Researcher: The target is the Rab-GAP TBC domain of protein broad-minded from Danio rerio.

Target sequence: YVEMLLKAEVPLVFSAFRMSGFTPSQICVQWLGQCFWNYLDWPEICQYVTTCVIMGPDYQVYMCVSALRHLQQDILQHTQTQDLQVFLKEEPIQGFRVSNYLEYMEGLERSYR

Starting minibinder sequence: GFDAPIRLAERHERNVPDTDEALARIVRDLQREMARYPGYNRHAAFPIVRRRNRESDGRNIRELLRVIIAVLRELSRENERERRRQRRNN

Computed backbone of the complex, before any changes:
């Protein structure tokens, strides 16, 4: 499901994952499994949790697509599998604000639900 | 209303450690319970979530659960108002 959305919404990022051999599902499982604990500031974690509980689990996927969209330029600079995997798993998602993507996620729901 | 999810959130509030494992468990539990309420007014829910998150300066999982409980209670009141309007119009 995340791969389909990523191909449609962020095709350059989708292509970077395919070329690298690292998968969007692998990073999404890690981010969601930790509720973004070491990736986002606490206020952002709170907004994420409240949103996905109230609006439903599809918003966890929309959250991942939004984060990957936010990171597009950084992802395109890490084209080798080892570099991309280390970057996504080990670095904070700097500058990401859930409030900047709420309308985008609502649009994803309308378009793809 | 949302009595079952609210009670579940209240149970978590009493005993929650501040860990990522506990938060992940709470999300799964609450989402599972919320799945029993698929027809609530999502248009009304989003502004309530946004406002309550903006007003909160919670620092731990316990405070986050209080925000979730407040959102669910406000949404329950809005759903009841909408149901009463629909019955009167029909």
């Amino acid at each position: 499901y995340v791969e389909m959305l990523l191909k449609a919404e962020v095709p350059l990022v989708f292509s970077a994952f395919r070329m690298s051999g690292f998968t969007p599902s692998q990073i999404c499982v890690q981010w969601l499994g930790q509720c973004f604990w070491n990736y986002l500031d606490w206020p952002e974690i709170c907004q994420y949790v409240t949103t996905c509980v109230i609006m439903g689990p599809d918003y966890q996927v929309y959250m991942c697509v939004s984060a990957l969209r936010h990171l597009q330029q950084d992802i395109l600079q890490h084209t080798q599998t080892q570099d991309l995997q280390v970057f996504l798993k080990e670095e904070p998602i700097q500058g990401f604000r859930v409030s900047n993507y709420l309308e985008y996620m609502e649009g994803l729901e309308r378009s793809y639900r | 209303g949302f009595d079952a999810p609210i009670r579940l959130a209240e149970r978590h509030e009493r005993n929650v450690p501040d860990t990522d494992e506990a938060l992940a468990r709470i999300v799964r539990d609450l989402q599972r319970e919320m799945a029993r309420y698929p027809g609530y007014n999502r248009h009304a829910a989003f502004p309530i979530v946004r406002r309550r998150n903006r007003e909160s300066d919670g620092r731990n999982i316990r405070e986050l659960l209080r925000v979730i409980i407040a959102v669910l209670r406000e949404l329950s009141r809005e759903n009841e108002r909408e149901r009463r309007r629909q019955r009167r119009n029909n």

Modeller: All structures and binding effects here are computational predictions, not experimental measurements.

Researcher: The first variant changes the binder from G to L at position 39 and N to M at position 53. G39, in a loop, has no steady target contact, while N53, in helix 3, touches target Q47 and hydrogen-bonds to T50. Where does it land relative to the start?

Modeller: On par in predicted binding, so the start stays. L39 reaches target I54, and M53 lies against target P43 and C46 without the hydrogen bond. Gains and losses may cancel.

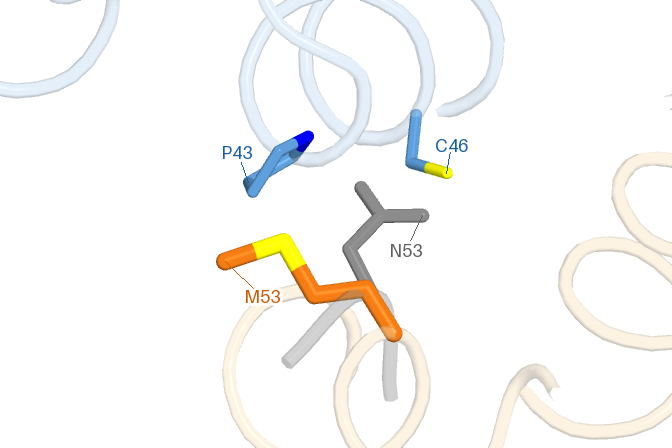
N to M at position 53 near target P43 and C46, with the old binder overlaid on the new pose, the old side chain gray, the new orange and target residues blue. Throughout, dashed lines are the polar contacts of just the one model drawn; the text goes by what most predictions agree on, which may be fewer bonds.

Researcher: The next repeats both replacements and adds D to P at position 20 and F to L at position 46. D20, in helix 2, touches target W37; F46, in helix 3, touches target M55, Y59 and L102. Can it out-bind the start?

Modeller: Yes, it is predicted to, and all four replacements carry forward. P20 meets target Q34 and W37, and L46 meets target M55 and E106. L39 again reaches target I54, while M53 covers target C46, Q47 and T50. Since the earlier pair only tied, one or both additions probably matter.

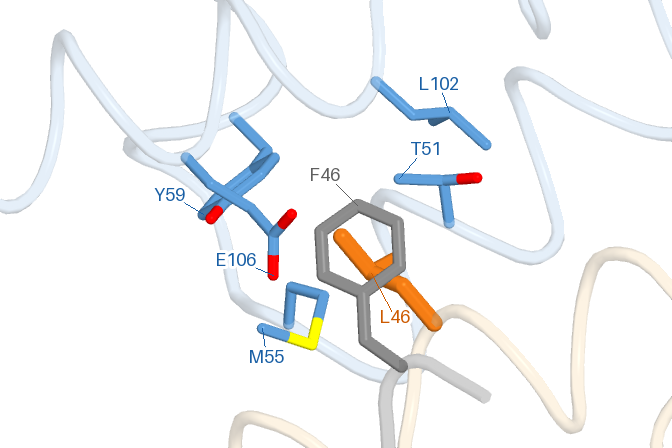
F to L at position 46, with target T51, M55, Y59, L102 and E106.

Researcher: Now take Q to M at position 31 and M to F at position 53. Q31, in helix 2, touches target C52 and P57 and hydrogen-bonds to the C52 backbone and Q60. M53 touches target C46, Q47 and T50. Is this a weaker or stronger partner than the best design so far?

Modeller: Weaker, the predictions suggest. M31 keeps the same neighbours but loses both hydrogen bonds, and F53 loses target Q47. The missing bonds are a plausible cause, though the phenylalanine may contribute.

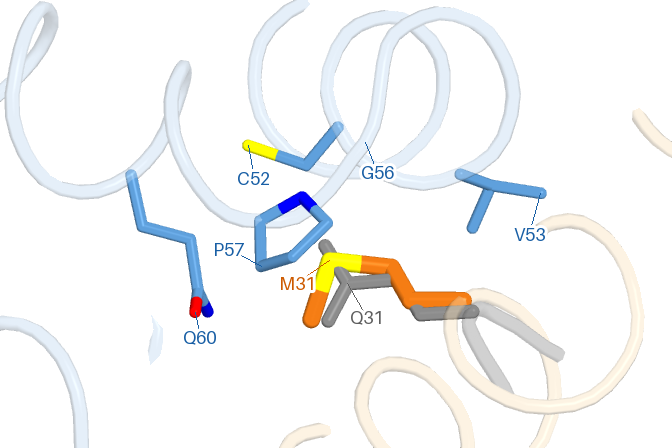
Q to M at position 31, with target C52, V53, G56, P57 and Q60.

Researcher: Binder T19, in a loop, only grazes target W37. True or false: T to V at position 19 changes binding very little.

Modeller: False; predicted binding deteriorates, so threonine stays. Valine swaps a hydroxyl for a methyl group but brushes target W37 just as lightly. The contacts do not explain the loss.

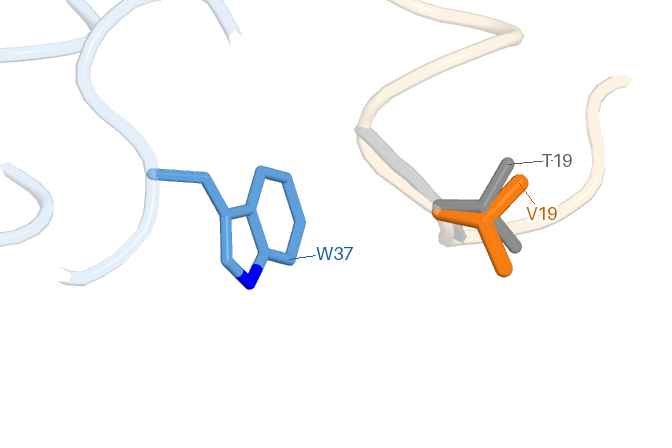
T to V at position 19, with target W37.

Researcher: Binder V49, in helix 3, rests against target T50 and I54. Is V to I at position 49 expected to keep, gain or lose binding?

Modeller: It is expected to keep it, and the best design so far is unchanged. I49 touches the same two residues, so its extra carbon seems to add little.

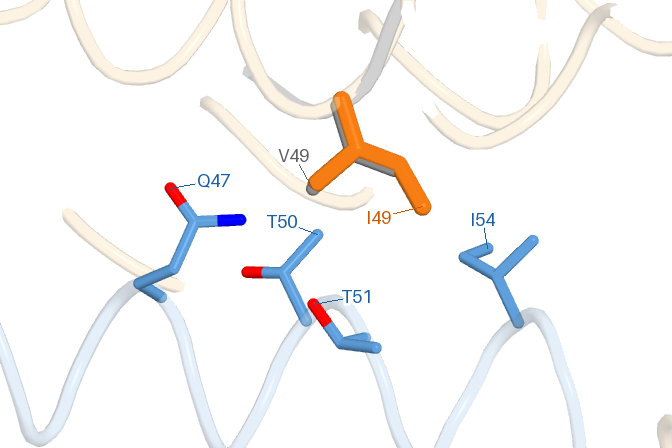
V to I at position 49, with target Q47, T50, T51 and I54.

Researcher: Next come L to I at position 39 and M to L at position 53. L39 touches target I54, and M53 touches target C46, Q47 and T50. Does the pair strengthen or weaken binding?

Modeller: It is predicted to strengthen it, making this the best design so far. I39 stays on target I54, and L53 keeps target C46 and Q47. Leucine is less flexible than methionine, and isoleucine may restrain the loop, so the gain could reflect a better-ordered fit. Neither replacement can be credited alone.

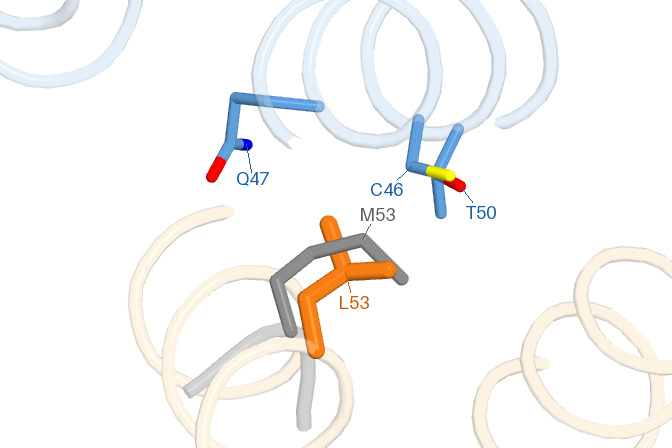
M to L at position 53, with target C46, Q47 and T50.

Researcher: Consider N to D at position 15, T to S at position 19, Q to I at position 31 and V to I at position 49. Loop residue N15 has no steady contact, T19 grazes target W37, Q31 hydrogen-bonds to target C52 and Q60, and V49 touches target T50 and I54. Where does this land against the best design so far?

Modeller: Below it in predicted binding. D15, S19 and I49 make much the same contacts as their predecessors. I31 adds target V53, but its side chain cannot hydrogen-bond, which again suggests that glutamine matters here.

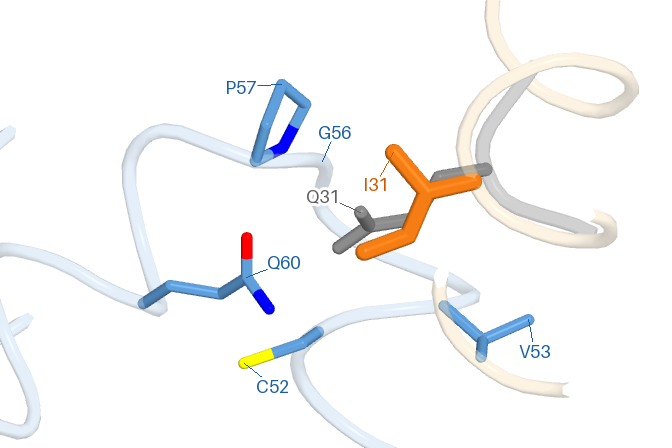
Q to I at position 31, with target C52, V53, G56, P57 and Q60.

Researcher: Another variant has P to T at position 20, R to Q at position 50, I to N at position 68 and L to S at position 75. P20 touches target Q34 and W37, and R50, in helix 3, touches target L102. In helix 4, I68 meets target T50 and L75 meets target I54. Can it out-bind the best design so far?

Modeller: No, it is predicted to fall far short. It has no reliable placement on the target, so its contacts are unknown. Making two hydrophobic helix 4 residues polar may undermine the binding face or the fold, though any of the four could contribute.

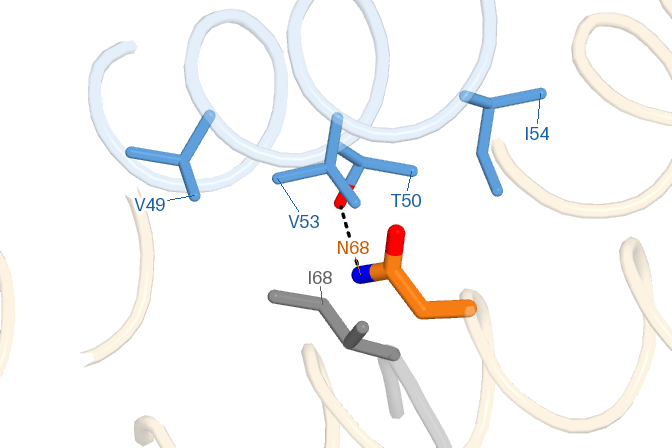
I to N at position 68, with target V49, T50, V53 and I54.

Researcher: Now take L to Q at position 23, L to M at position 30, Q to W at position 31 and R to M at position 59. In helix 2, L23 touches target C35, W37 and V49, L30 touches target V53, and Q31 makes its hydrogen bonds. Loop residue R59 skims target W42. Is this a weaker or stronger partner?

Modeller: Far weaker by prediction, with no bound arrangement that can be trusted. Q23 puts a polar group where leucine met a hydrophobic patch, and W31 replaces an amide with a bulky ring. Either might be damaging, but the effects cannot be separated.

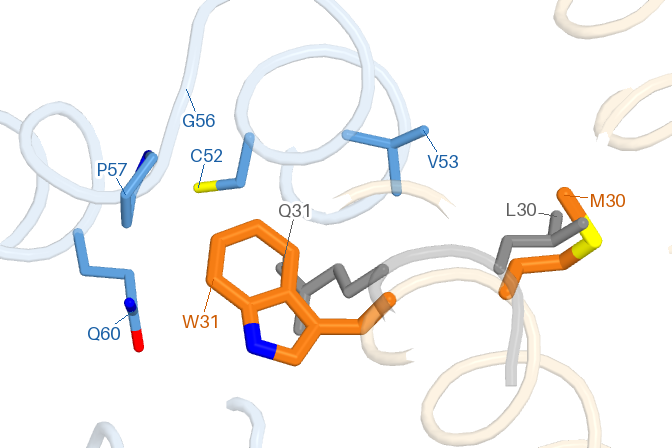
Q to W at position 31 and L to M at position 30, with the old binder overlaid on the new pose beside target C52, V53, G56, P57 and Q60.

Researcher: Next are G to W at position 58, N to H at position 60, I to L at position 68 and V to I at position 71. In the binder's loop, G58 hydrogen-bonds through its backbone to target W42, which N60 grazes. I68 touches target T50, and V71 touches target I54. True or false: binding changes very little.

Modeller: False, though predicted binding deteriorates only slightly, and none is kept. W58 retains the bond and lies against target W42 and C46, while H60 and I71 behave much as before. L68 shifts to target V53 and I54, and binder V49 loses target I54. Such rearrangements may outweigh the added packing.

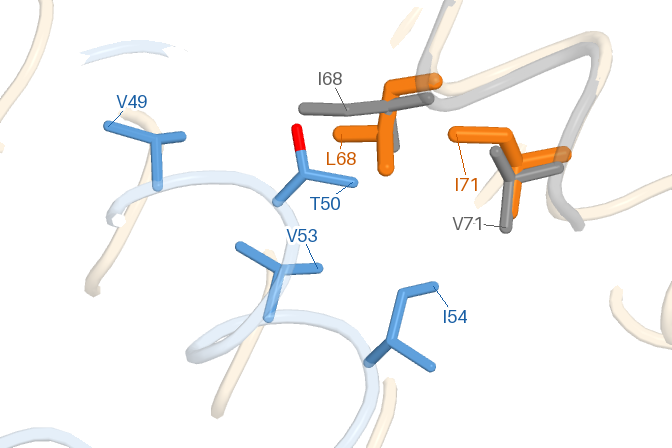
I to L at position 68 and V to I at position 71, with target V49, T50, V53 and I54.

Researcher: What about G to P at position 58 alone, where glycine offers just that backbone bond to target W42? Should it keep, gain or lose binding?

Modeller: It is expected to gain binding and becomes the best design so far. P58 preserves the bond and adds contact with target C46, while binder V27 reaches target V53. The added packing probably helps, and proline may also steady the loop.

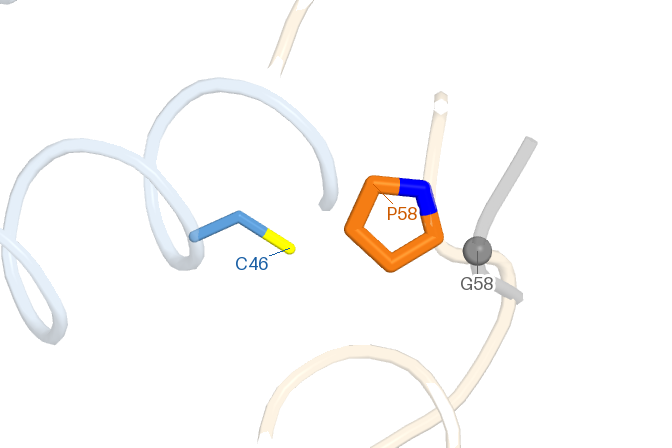
G to P at position 58, with target C46.

Researcher: Consider T to V at position 19, Q to I at position 31, R to Y at position 42 and L to S at position 75. T19 grazes target W37, Q31 bonds to target C52 and Q60, and L75 touches target I54. R42, in helix 3, rests on target M55, hydrogen-bonds to its backbone and forms a salt bridge with target E109. Does this strengthen or weaken binding?

Modeller: It is predicted to weaken it greatly. I31 and Y42 still touch the target, but their predecessors' hydrogen bonds and salt bridge are gone. S75 hardly reaches target I54, and V19 has no steady contact. Polar and hydrophobic losses probably add up.

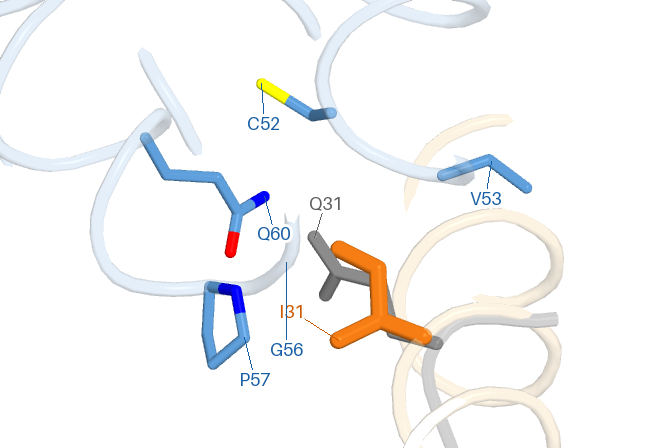
Q to I at position 31, with target C52, V53, G56, P57 and Q60.

Researcher: Another combines A to V at position 24, Q to I at position 31, V to I at position 49 and L to H at position 53. A24, in helix 2, skims target G33 and C35, and Q31 makes its usual bonds. V49 touches target T50 and I54, and L53 touches target C46 and Q47. Where does it land against the best design so far?

Modeller: Below it, as modelled. V24 settles against target Q34 and C35, I49 keeps the same neighbours, and H53 adds a hydrogen bond to target T50. I31 again lacks glutamine's bonds, a loss the new contacts may fail to offset.

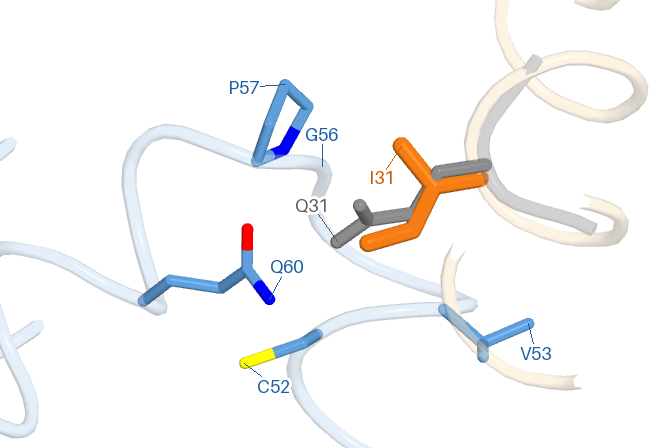
Q to I at position 31, with target C52, V53, G56, P57 and Q60.

Researcher: Binder P58 bonds through its backbone to target W42 and touches target C46. Can a variant with P to I at position 58 out-bind the best design so far?

Modeller: No, the prediction is a tie, so proline stays. I58 keeps the backbone bond and touches target W42 and C46. This suggests that nonpolar contact with target C46 matters more than the proline ring itself.

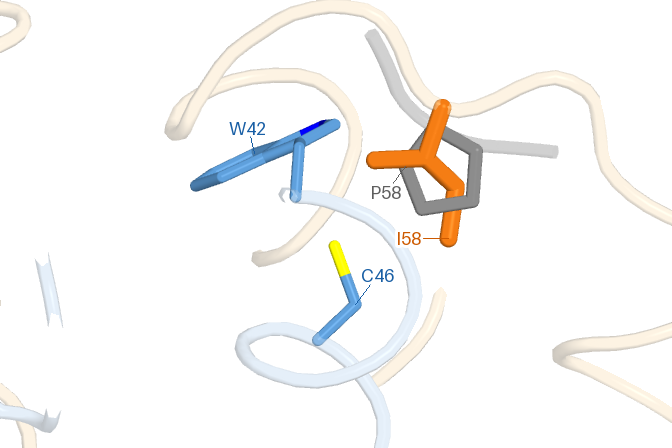
P to I at position 58, with target W42 and C46.

Researcher: Which design is best overall?

Modeller: The one carrying P20, I39, L46, L53 and P58. Its predicted binding is far better than the start's, and its interface is modelled with confidence.

Its sequence: GFDAPIRLAERHERNVPDTPEALARIVRDLQREMARYPIYNRHAALPIVRRRLRESDPRNIRELLRVIIAVLRELSRENERERRRQRRNN

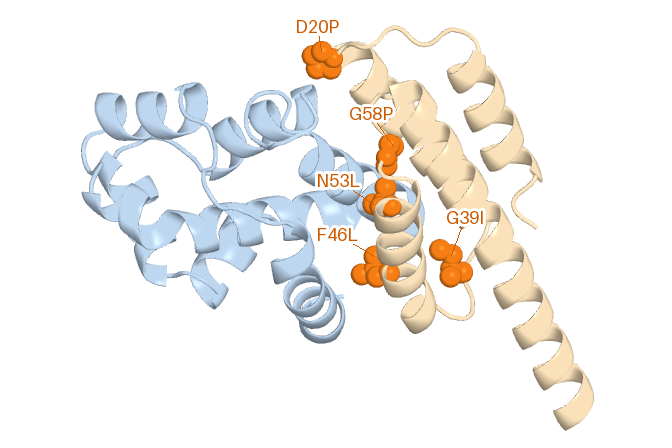
The whole final complex, with the target pale blue, the binder pale orange and side chains that differ from the start as orange spheres.

Researcher: What does this target want from a binder?

Modeller: The predictions favor a broad hydrophobic face with a few polar anchors. Binder I39, V49, V71, L72 and L75 surround target I54. Binder P20 and L23 cover target W37, and binder V27 and L30 meet target V53. Binder L46, L53, L64 and I68 extend that aliphatic surface. At position 58, proline or isoleucine supplies contact with target C46 while keeping the backbone bond to target W42, and position 49 accepts valine or isoleucine.

The favored anchors are binder Q31, bonding to target C52 and Q60, and binder R42, bonding to target M55 and E109. The predictions argue against trading these for hydrophobic side chains, or making positions 23, 68 and 75 polar, although that evidence comes entirely from combined replacements. They also favor threonine over valine at position 19, despite its slight contact with the target.